These notes follow a small designed protein, a 94-residue minibinder, as it is altered against one target. The target is a ribosome-associated protein of the HPF/RaiA family, from an unclassified *Seonamhaeicola* bacterium; the sequence shown may be one domain of it. Proteins of this family bind ribosomes, and several help to keep them idle when growth slows.

Target sequence: MKMIFKHEETKKSDYLRQYAIGKLQALTRRYPFAIKAAVTLKKVPKDYDKGNICGIKLSLPGPEIYASSNENNFIRAINNTVKNLGVLLEKRKLILVHK

Starting binder: SEIEEAKARAKALTERLLNILDEIEKEDEDSPTAHMLEELLVKIGLISESPDVTLEKLERIEAGMQKLIAVLEGGEDAEETQEEFEEELDEIAQ

In silico complex, binder last:
């Protein structure tokens, strides 16, 4: 799977990029039909409880899928986004297998 | 199985460290302690969630996390403990 980081608005991007890549590689081992991932990590300065947003768009056969999470740190945001992508990918897998 | 139980314990300790990170960042977002803790949590996640992780590696990670939690919750200076844990994680990752 090809990975593209389109918008990174945090000083911590190198370590978080490595983390997101690792999580997405684990996901693609389960769902090899995923073609490309576009990852956005964004800090929202006025969200005092949360404000750490991870958004991931996956290109795959059929319509693209997208998940995002807004959490109190980026590790949680990446984890929740990848979890949500897994749910969506499992549904797409069933559609792709069933004819 | 023993490895799945070890993964569950590591996940629970990771959640405790994430809560501590949130508290430190609330006080000072640019804290050197918070920065180092985030780096450690990234390394822990990559090793512990790898499909080829061993029970030995998970137990070493667990021990390091328990020591770090004790230092951080005790209000002690965590710099040396964090540096020692980073070296251990780098060795485990090799």
């Amino acid at each position: 799977m090809k990975m593209i980081f389109k918008h990174e608005e945090t000083k911590k991007s190198d370590y978080l990029r490595q983390y997101a890549i690792g999580k997405l590689q684990a996901l693609t081992r389960r769902y090899p039909f995923a073609i490309k991932a576009a990852v956005t990590l964004k800090k929202v300065p006025k969200d005092y409880d949360k404000g750490n947003i991870c958004g991931i768009k996956l290109s795959l056969p059929g319509p693209e899928i997208y998940a995002s999470s807004n959490e109190n740190n980026f590790i949680r945001a990446i984890n929740n986004t990848v979890k949500n992508l897994g749910v969506l990918l499992e549904k797409r897998k069933l559609i792709l297998v069933h004819k | 199985s023993e490895i799945e139980e070890a993964k569950a314990r590591a996940k629970a300790l990771t959640e405790r460290l994430l809560n501590i990170l949130d508290e430190i960042e609330k006080e000072d977002e640019d804290s050197p302690t918070a920065h180092m803790l985030e780096e450690l949590l990234v390394k822990i996640g990559l090793i512990s969630e790898s499909p080829d992780v061993t029970l030995e590696k998970l137990e070493r990670i667990e021990a390091g996390m328990q020591k770090l939690i004790a230092v951080l919750e005790g209000g002690e200076d965590a710099e040396e403990t964090q540096e020692e844990f980073e070296e251990e994680l780098d060795e485990i990752a090799q």

No laboratory test stands behind what follows: the structures and every effect on binding are computed, and whether any design really binds is unknown.

The site on the target is mostly helical. One stretch offers Tyr15, Tyr19, Gly22, Lys23 and Arg29; another offers Ile75 and Arg76, with Asn72 and Asn73 in the loop just before. It is therefore a mixture of greasy, aromatic and positively charged surface. The starting binder meets it with two helices. On helix 1, Leu18 covers the target's Ile75 and Arg76, while Glu15 and Asp22 pair with Arg76. On helix 2, Leu41, Val42 and Leu46 supply greasy contacts, and Glu49 pairs with Lys23.

Each step makes one substitution in the current lead, the best design so far. A variant predicted to bind better becomes the new lead; otherwise the lead stays.

The first step is threonine 14 to tryptophan, on helix 1. Thr14 has no steady contact with the target. If the binder takes on this substitution, its engagement with the target will likely be impaired. The model finds no placement it trusts for Trp14, perhaps because so large a side chain is hard to accommodate here. The starting design remains the lead.

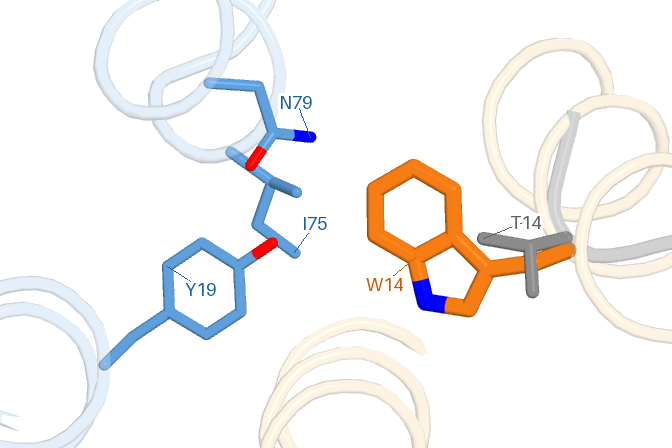
Threonine 14 (gray) to tryptophan (orange), with the target's Tyr19, Ile75 and Asn79 in blue; the variant is laid onto the earlier design's pose. In every panel, a dashed line is a polar contact in that particular model; the text counts only contacts that most of the models share.

The next step is glutamate 49 to arginine, on helix 2. Glu49 rests against the target's Lys23 and forms a salt bridge with it. My guess is that the substitution weakens binding, and the lead is kept. The predicted pose becomes unreliable. Arginine reverses the charge, so attraction to Lys23 probably turns into repulsion.

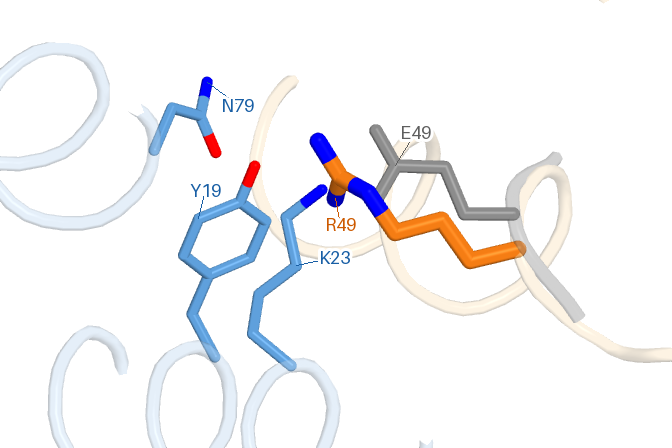
Glutamate 49 to arginine, with the target's Tyr19, Lys23 and Asn79; the variant is laid onto the earlier design's pose.

Now leucine 21 to phenylalanine, on helix 1. Leu21 makes no steady contact with the target. As far as binding the target goes, the substitution is predicted to be strongly beneficial, and the Phe21 design becomes the current lead. Phe21 now lies against the target's Asn73, although the binder's Asp22 gives up its packing on Asn72. The larger aromatic ring likely reaches surface that leucine leaves uncovered.

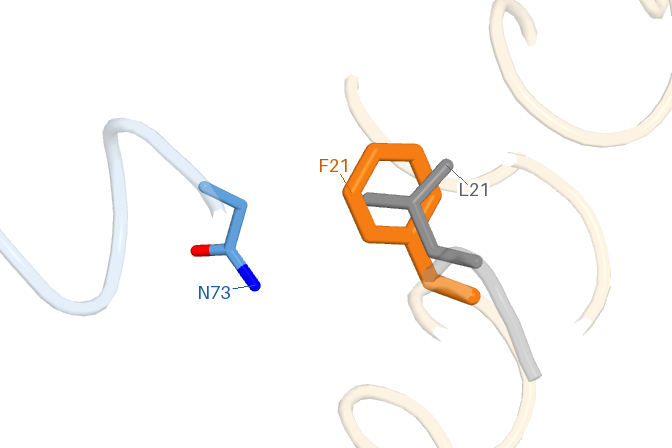
Leucine 21 to phenylalanine, with the target's Asn73.

Next is glutamate 15 to asparagine, on helix 1. Glu15 holds a salt bridge with the target's Arg76. Asparagine 15 in the binder: predicted to weaken binding to the target, so the lead stands. Asn15 only grazes Arg76. It is polar but uncharged, and the lost charge pairing is the likely cost.

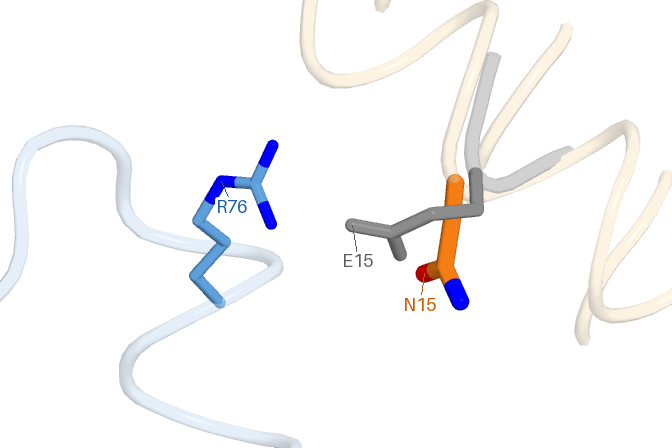
Glutamate 15 to asparagine, with the target's Arg76.

The following step is leucine 18 to threonine, on helix 1. Leu18 packs against the target's Ile75 and Arg76. If the binder takes on this substitution, its engagement with the target will likely be badly impaired; the lead does not change. No dependable pose emerges. Threonine is smaller and more polar, which suits a neighbour like Ile75 poorly.

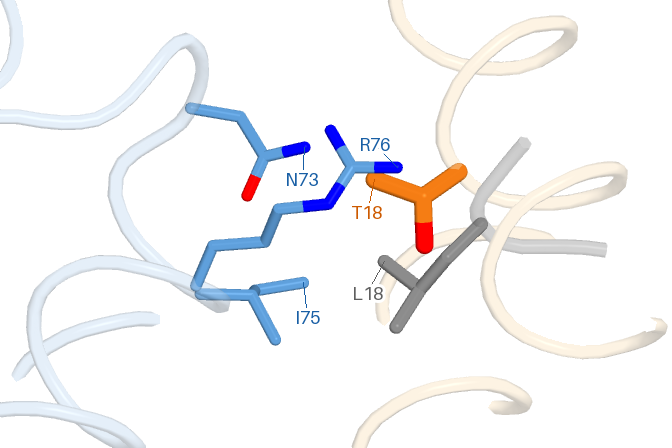
Leucine 18 to threonine, with the target's Asn73, Ile75 and Arg76.

The same position is tried with another residue: leucine 18 to isoleucine, again replacing the contact with Ile75 and Arg76. My guess is that this, too, weakens binding by a wide margin, and the lead holds. Once more the model cannot place the variant with confidence. Isoleucine matches leucine in size and greasiness, so the shape of the side chain is the likelier issue.

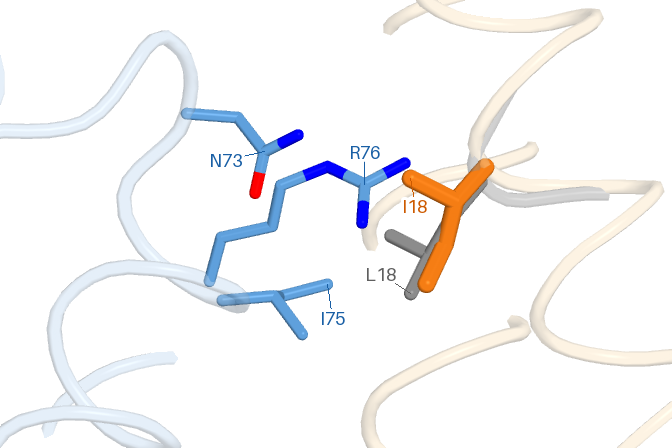
Leucine 18 to isoleucine, with the target's Asn73, Ile75 and Arg76; the variant is laid onto the earlier design's pose.

Then comes glutamate 25 to aspartate, near the end of helix 1. In the current lead, Glu25 makes only slight contact with the target's Asn72 and Asn73. As far as binding the target goes, the substitution is predicted to be severely detrimental, and it is dropped. The pose is no longer trustworthy. Aspartate keeps the charge but is shorter; even so, such thin contacts hardly explain so large a loss.

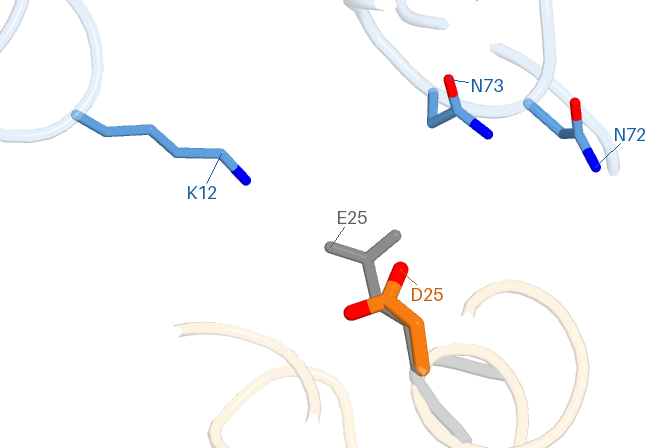
Glutamate 25 to aspartate, with the target's Lys12, Asn72 and Asn73; the variant is laid onto the earlier design's pose.

Proline 51 to isoleucine is next, in the loop after helix 2. Pro51 sits against the target's Arg29. Isoleucine 51 in the binder: expected to weaken binding to the target, leaving the lead in place. Ile51 finds no steady partner, while the binder's Glu49 gains packing on the target's Ala26. Losing the Arg29 contact probably outweighs that gain.

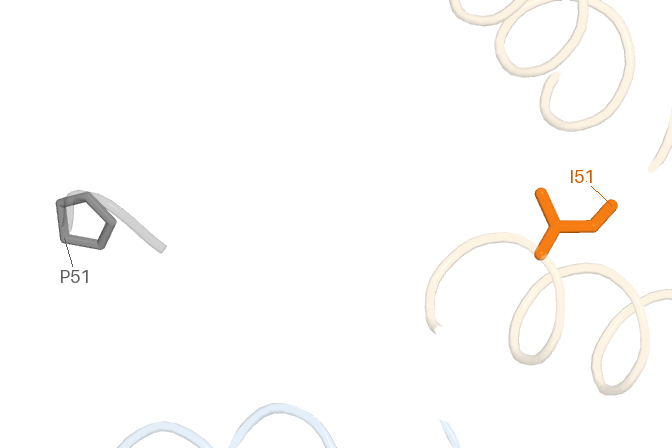
Proline 51 to isoleucine, with the old binder laid onto the new pose; no target residue is close enough to be drawn.

The next step is valine 42 to asparagine, on helix 2. Val42 packs among the target's Tyr15, Tyr19 and Ile75. If the binder takes on this substitution, its engagement with the target will likely be impaired, and the lead remains. The binder settles into a different pose, with Asn42 against Asn73. A polar side chain is probably a poor match for the greasy surroundings valine had.

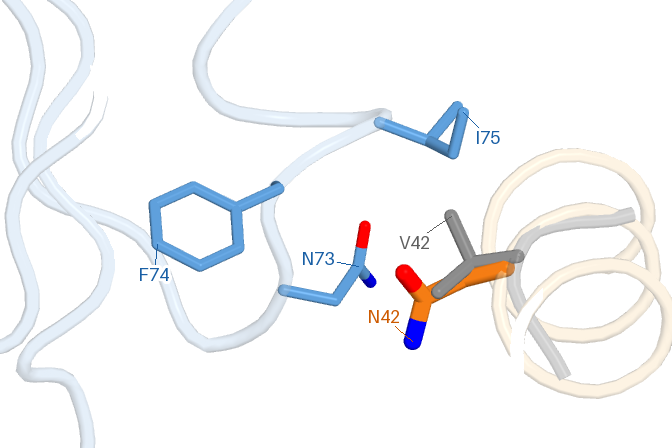
Valine 42 to asparagine, with the target's Asn73, Phe74 and Ile75; the old binder is laid onto the new pose.

Position 25 returns with glutamate 25 to lysine. The old residue still has only its faint touch on Asn72 and Asn73. My guess is that this substitution strengthens binding, and the current lead now carries Phe21 and Lys25. Lys25 brushes the target's Asn52 as well as Asn72 and Asn73. These light contacts do not fully account for the gain.

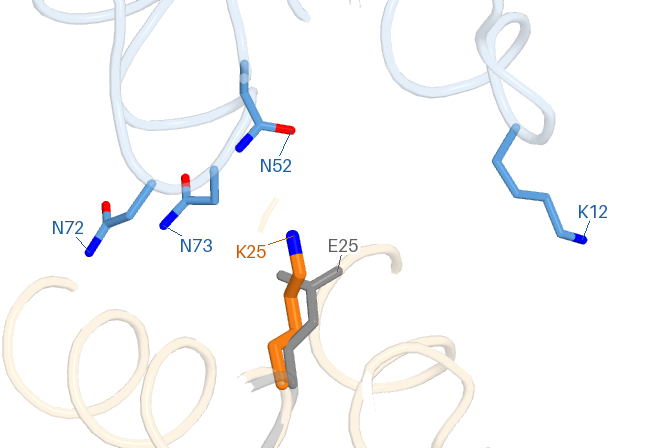
Glutamate 25 to lysine, with the target's Lys12, Asn52, Asn72 and Asn73.

Next, leucine 41 to alanine, on helix 2. Leu41 packs on the target's Ile75. As far as binding the target goes, the substitution is predicted to be highly detrimental, and the lead is unchanged. The model loses its grip on the pose. Alanine is greasy but small, and probably leaves Ile75 poorly covered.

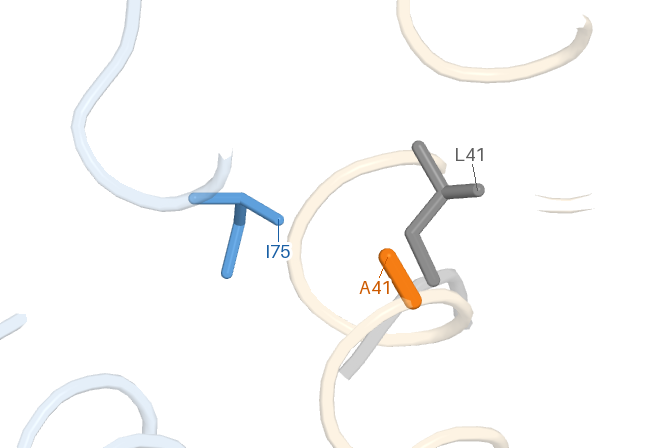
Leucine 41 to alanine, with the target's Ile75.

Threonine 14 to tryptophan now appears again, this time in a lead with Phe21 and Lys25. Thr14 still has no steady contact. Tryptophan 14 in the binder: predicted to strengthen binding to the target, and it joins the current lead. Trp14 packs on Ile75, a plausible pairing of large aromatic and greasy side chains. Lys25 also comes near the target's Lys43, a like charge that should not help. The background evidently matters, but nothing here shows whether Phe21, Lys25 or both make the difference.

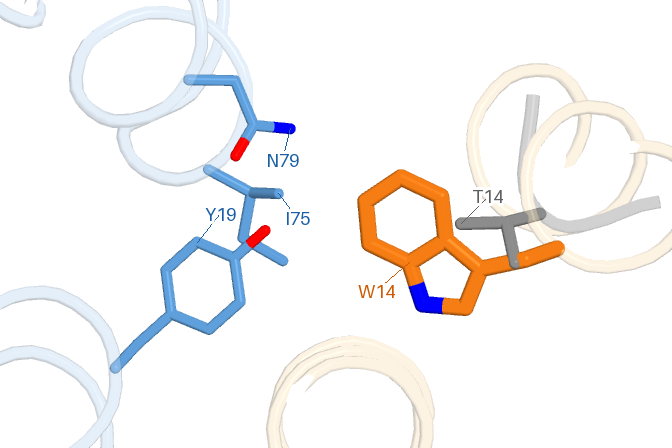
Threonine 14 to tryptophan, with the target's Tyr19, Ile75 and Asn79.

The following step is glutamine 82 to methionine, on helix 4, where the old residue has no steady contact with the target. If the binder takes on this substitution, its engagement with the target will likely be preserved; the lead is kept. Met82 makes no steady contact either, so the change in polarity has little at the interface to act on.

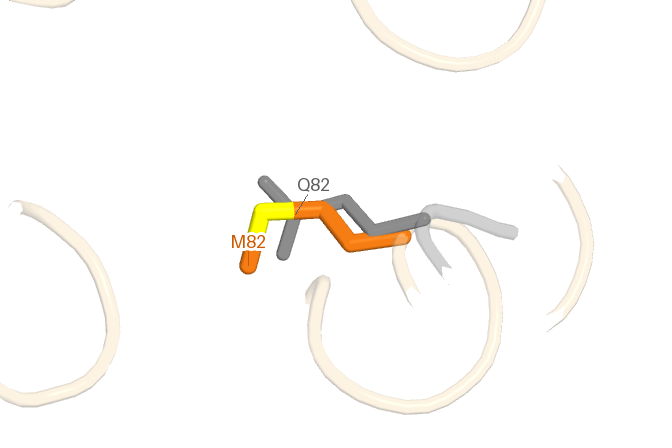
Glutamine 82 to methionine; no target residue is close enough to be drawn.

Isoleucine 24 to valine comes next, on helix 1, at another position without steady target contact. My guess is that it leaves binding about unchanged, and the lead stays. Val24 is likewise out of contact, and the trim in size is small.

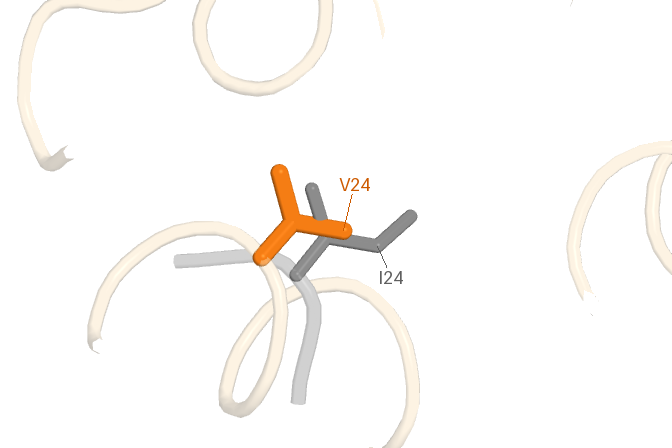
Isoleucine 24 to valine; no target residue is close enough to be drawn.

Leucine 41 to tyrosine revisits the residue that packs on the target's Ile75. As far as binding the target goes, this substitution is predicted to be strongly detrimental, and the lead holds. Again there is no reliable pose. Tyrosine is bulkier and carries a polar group; with alanine also failing, the spot seems to favor leucine's size.

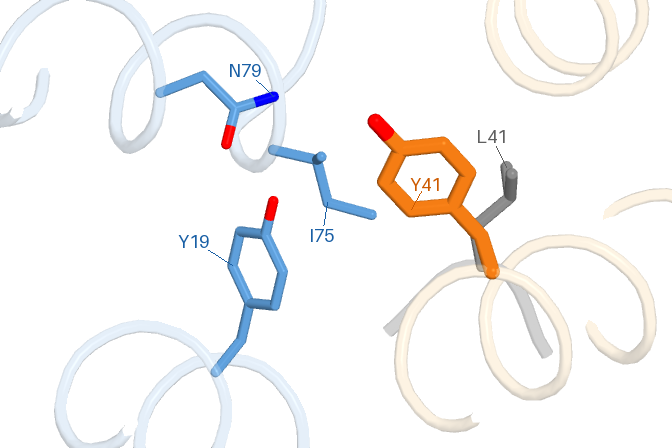
Leucine 41 to tyrosine, with the target's Tyr19, Ile75 and Asn79.

Position 49 also returns, with glutamate 49 to aspartate. Glu49 forms its salt bridge with the target's Lys23. Aspartate 49 in the binder: predicted to leave binding to the target about as it is, so the lead is retained. Asp49 keeps the salt bridge, and the preserved negative charge is the likely reason.

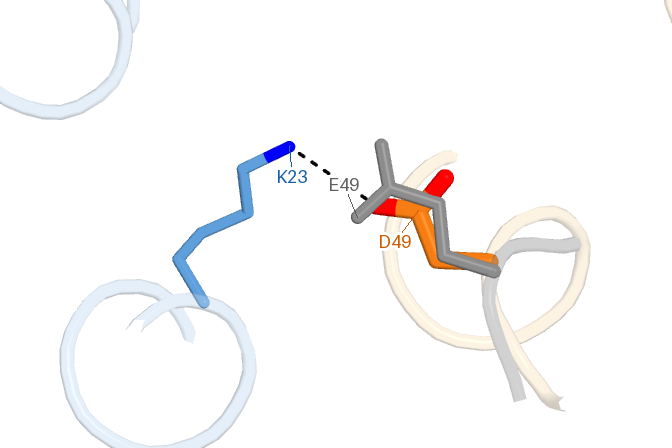
Glutamate 49 to aspartate, with the target's Lys23.

Then histidine 35 to tyrosine, on helix 2. His35 packs on the target's Tyr15. If the binder takes on this substitution, its engagement with the target will likely be impaired, and the lead is not replaced. Tyr35 touches Lys11, Lys12 and Tyr15 only lightly. Both side chains are aromatic, so the larger ring probably fits less well here.

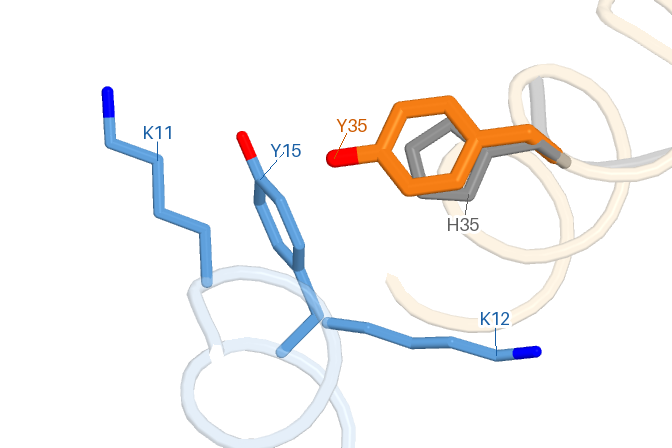
Histidine 35 to tyrosine, with the target's Lys11, Lys12 and Tyr15.

The best design overall is therefore the one carrying Trp14, Phe21 and Lys25, predicted to bind far better than the start.

Best binder: SEIEEAKARAKALWERLLNIFDEIKKEDEDSPTAHMLEELLVKIGLISESPDVTLEKLERIEAGMQKLIAVLEGGEDAEETQEEFEEELDEIAQ

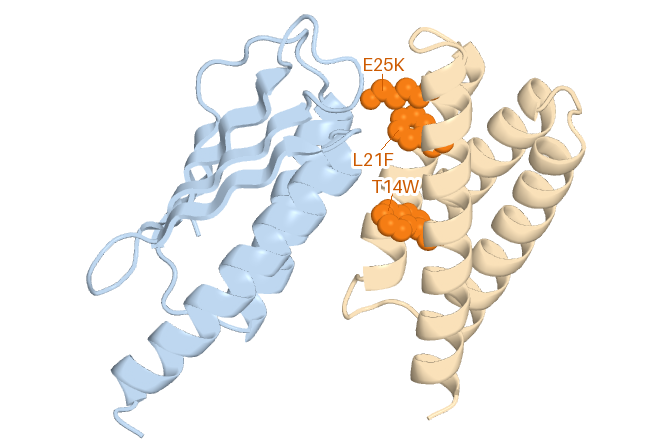
The whole final complex, target in pale blue and binder in pale orange, with the side chains that differ from the start as orange spheres.

What, then, does this target want from a binder? The predictions favor a greasy core around the target's Ile75, Tyr15 and Tyr19. Leucine is preferred at 18 and 41, where every replacement tried is far worse, and valine at 42 is preferred to a polar asparagine. Around this core, negative charge suits the target's basic residues: glutamate at 15 for Arg76, and glutamate or aspartate at 49 for Lys23. Arginine at 49 is best avoided.

Near the loop, phenylalanine at 21 is favored for covering Asn73. At 25, lysine is preferred to glutamate, and glutamate to aspartate, though the contacts explain this only in part. Tryptophan at 14 is worth having only alongside Phe21 and Lys25, as far as these predictions show. Histidine at 35 and proline at 51 are best left alone, while 24 and 82, away from the interface, tolerate the mild changes tried. Asp22, which in the final model pairs with Arg76 and hydrogen-bonds to Asn72 and Asn73, was never varied; keeping it is prudent, but untested.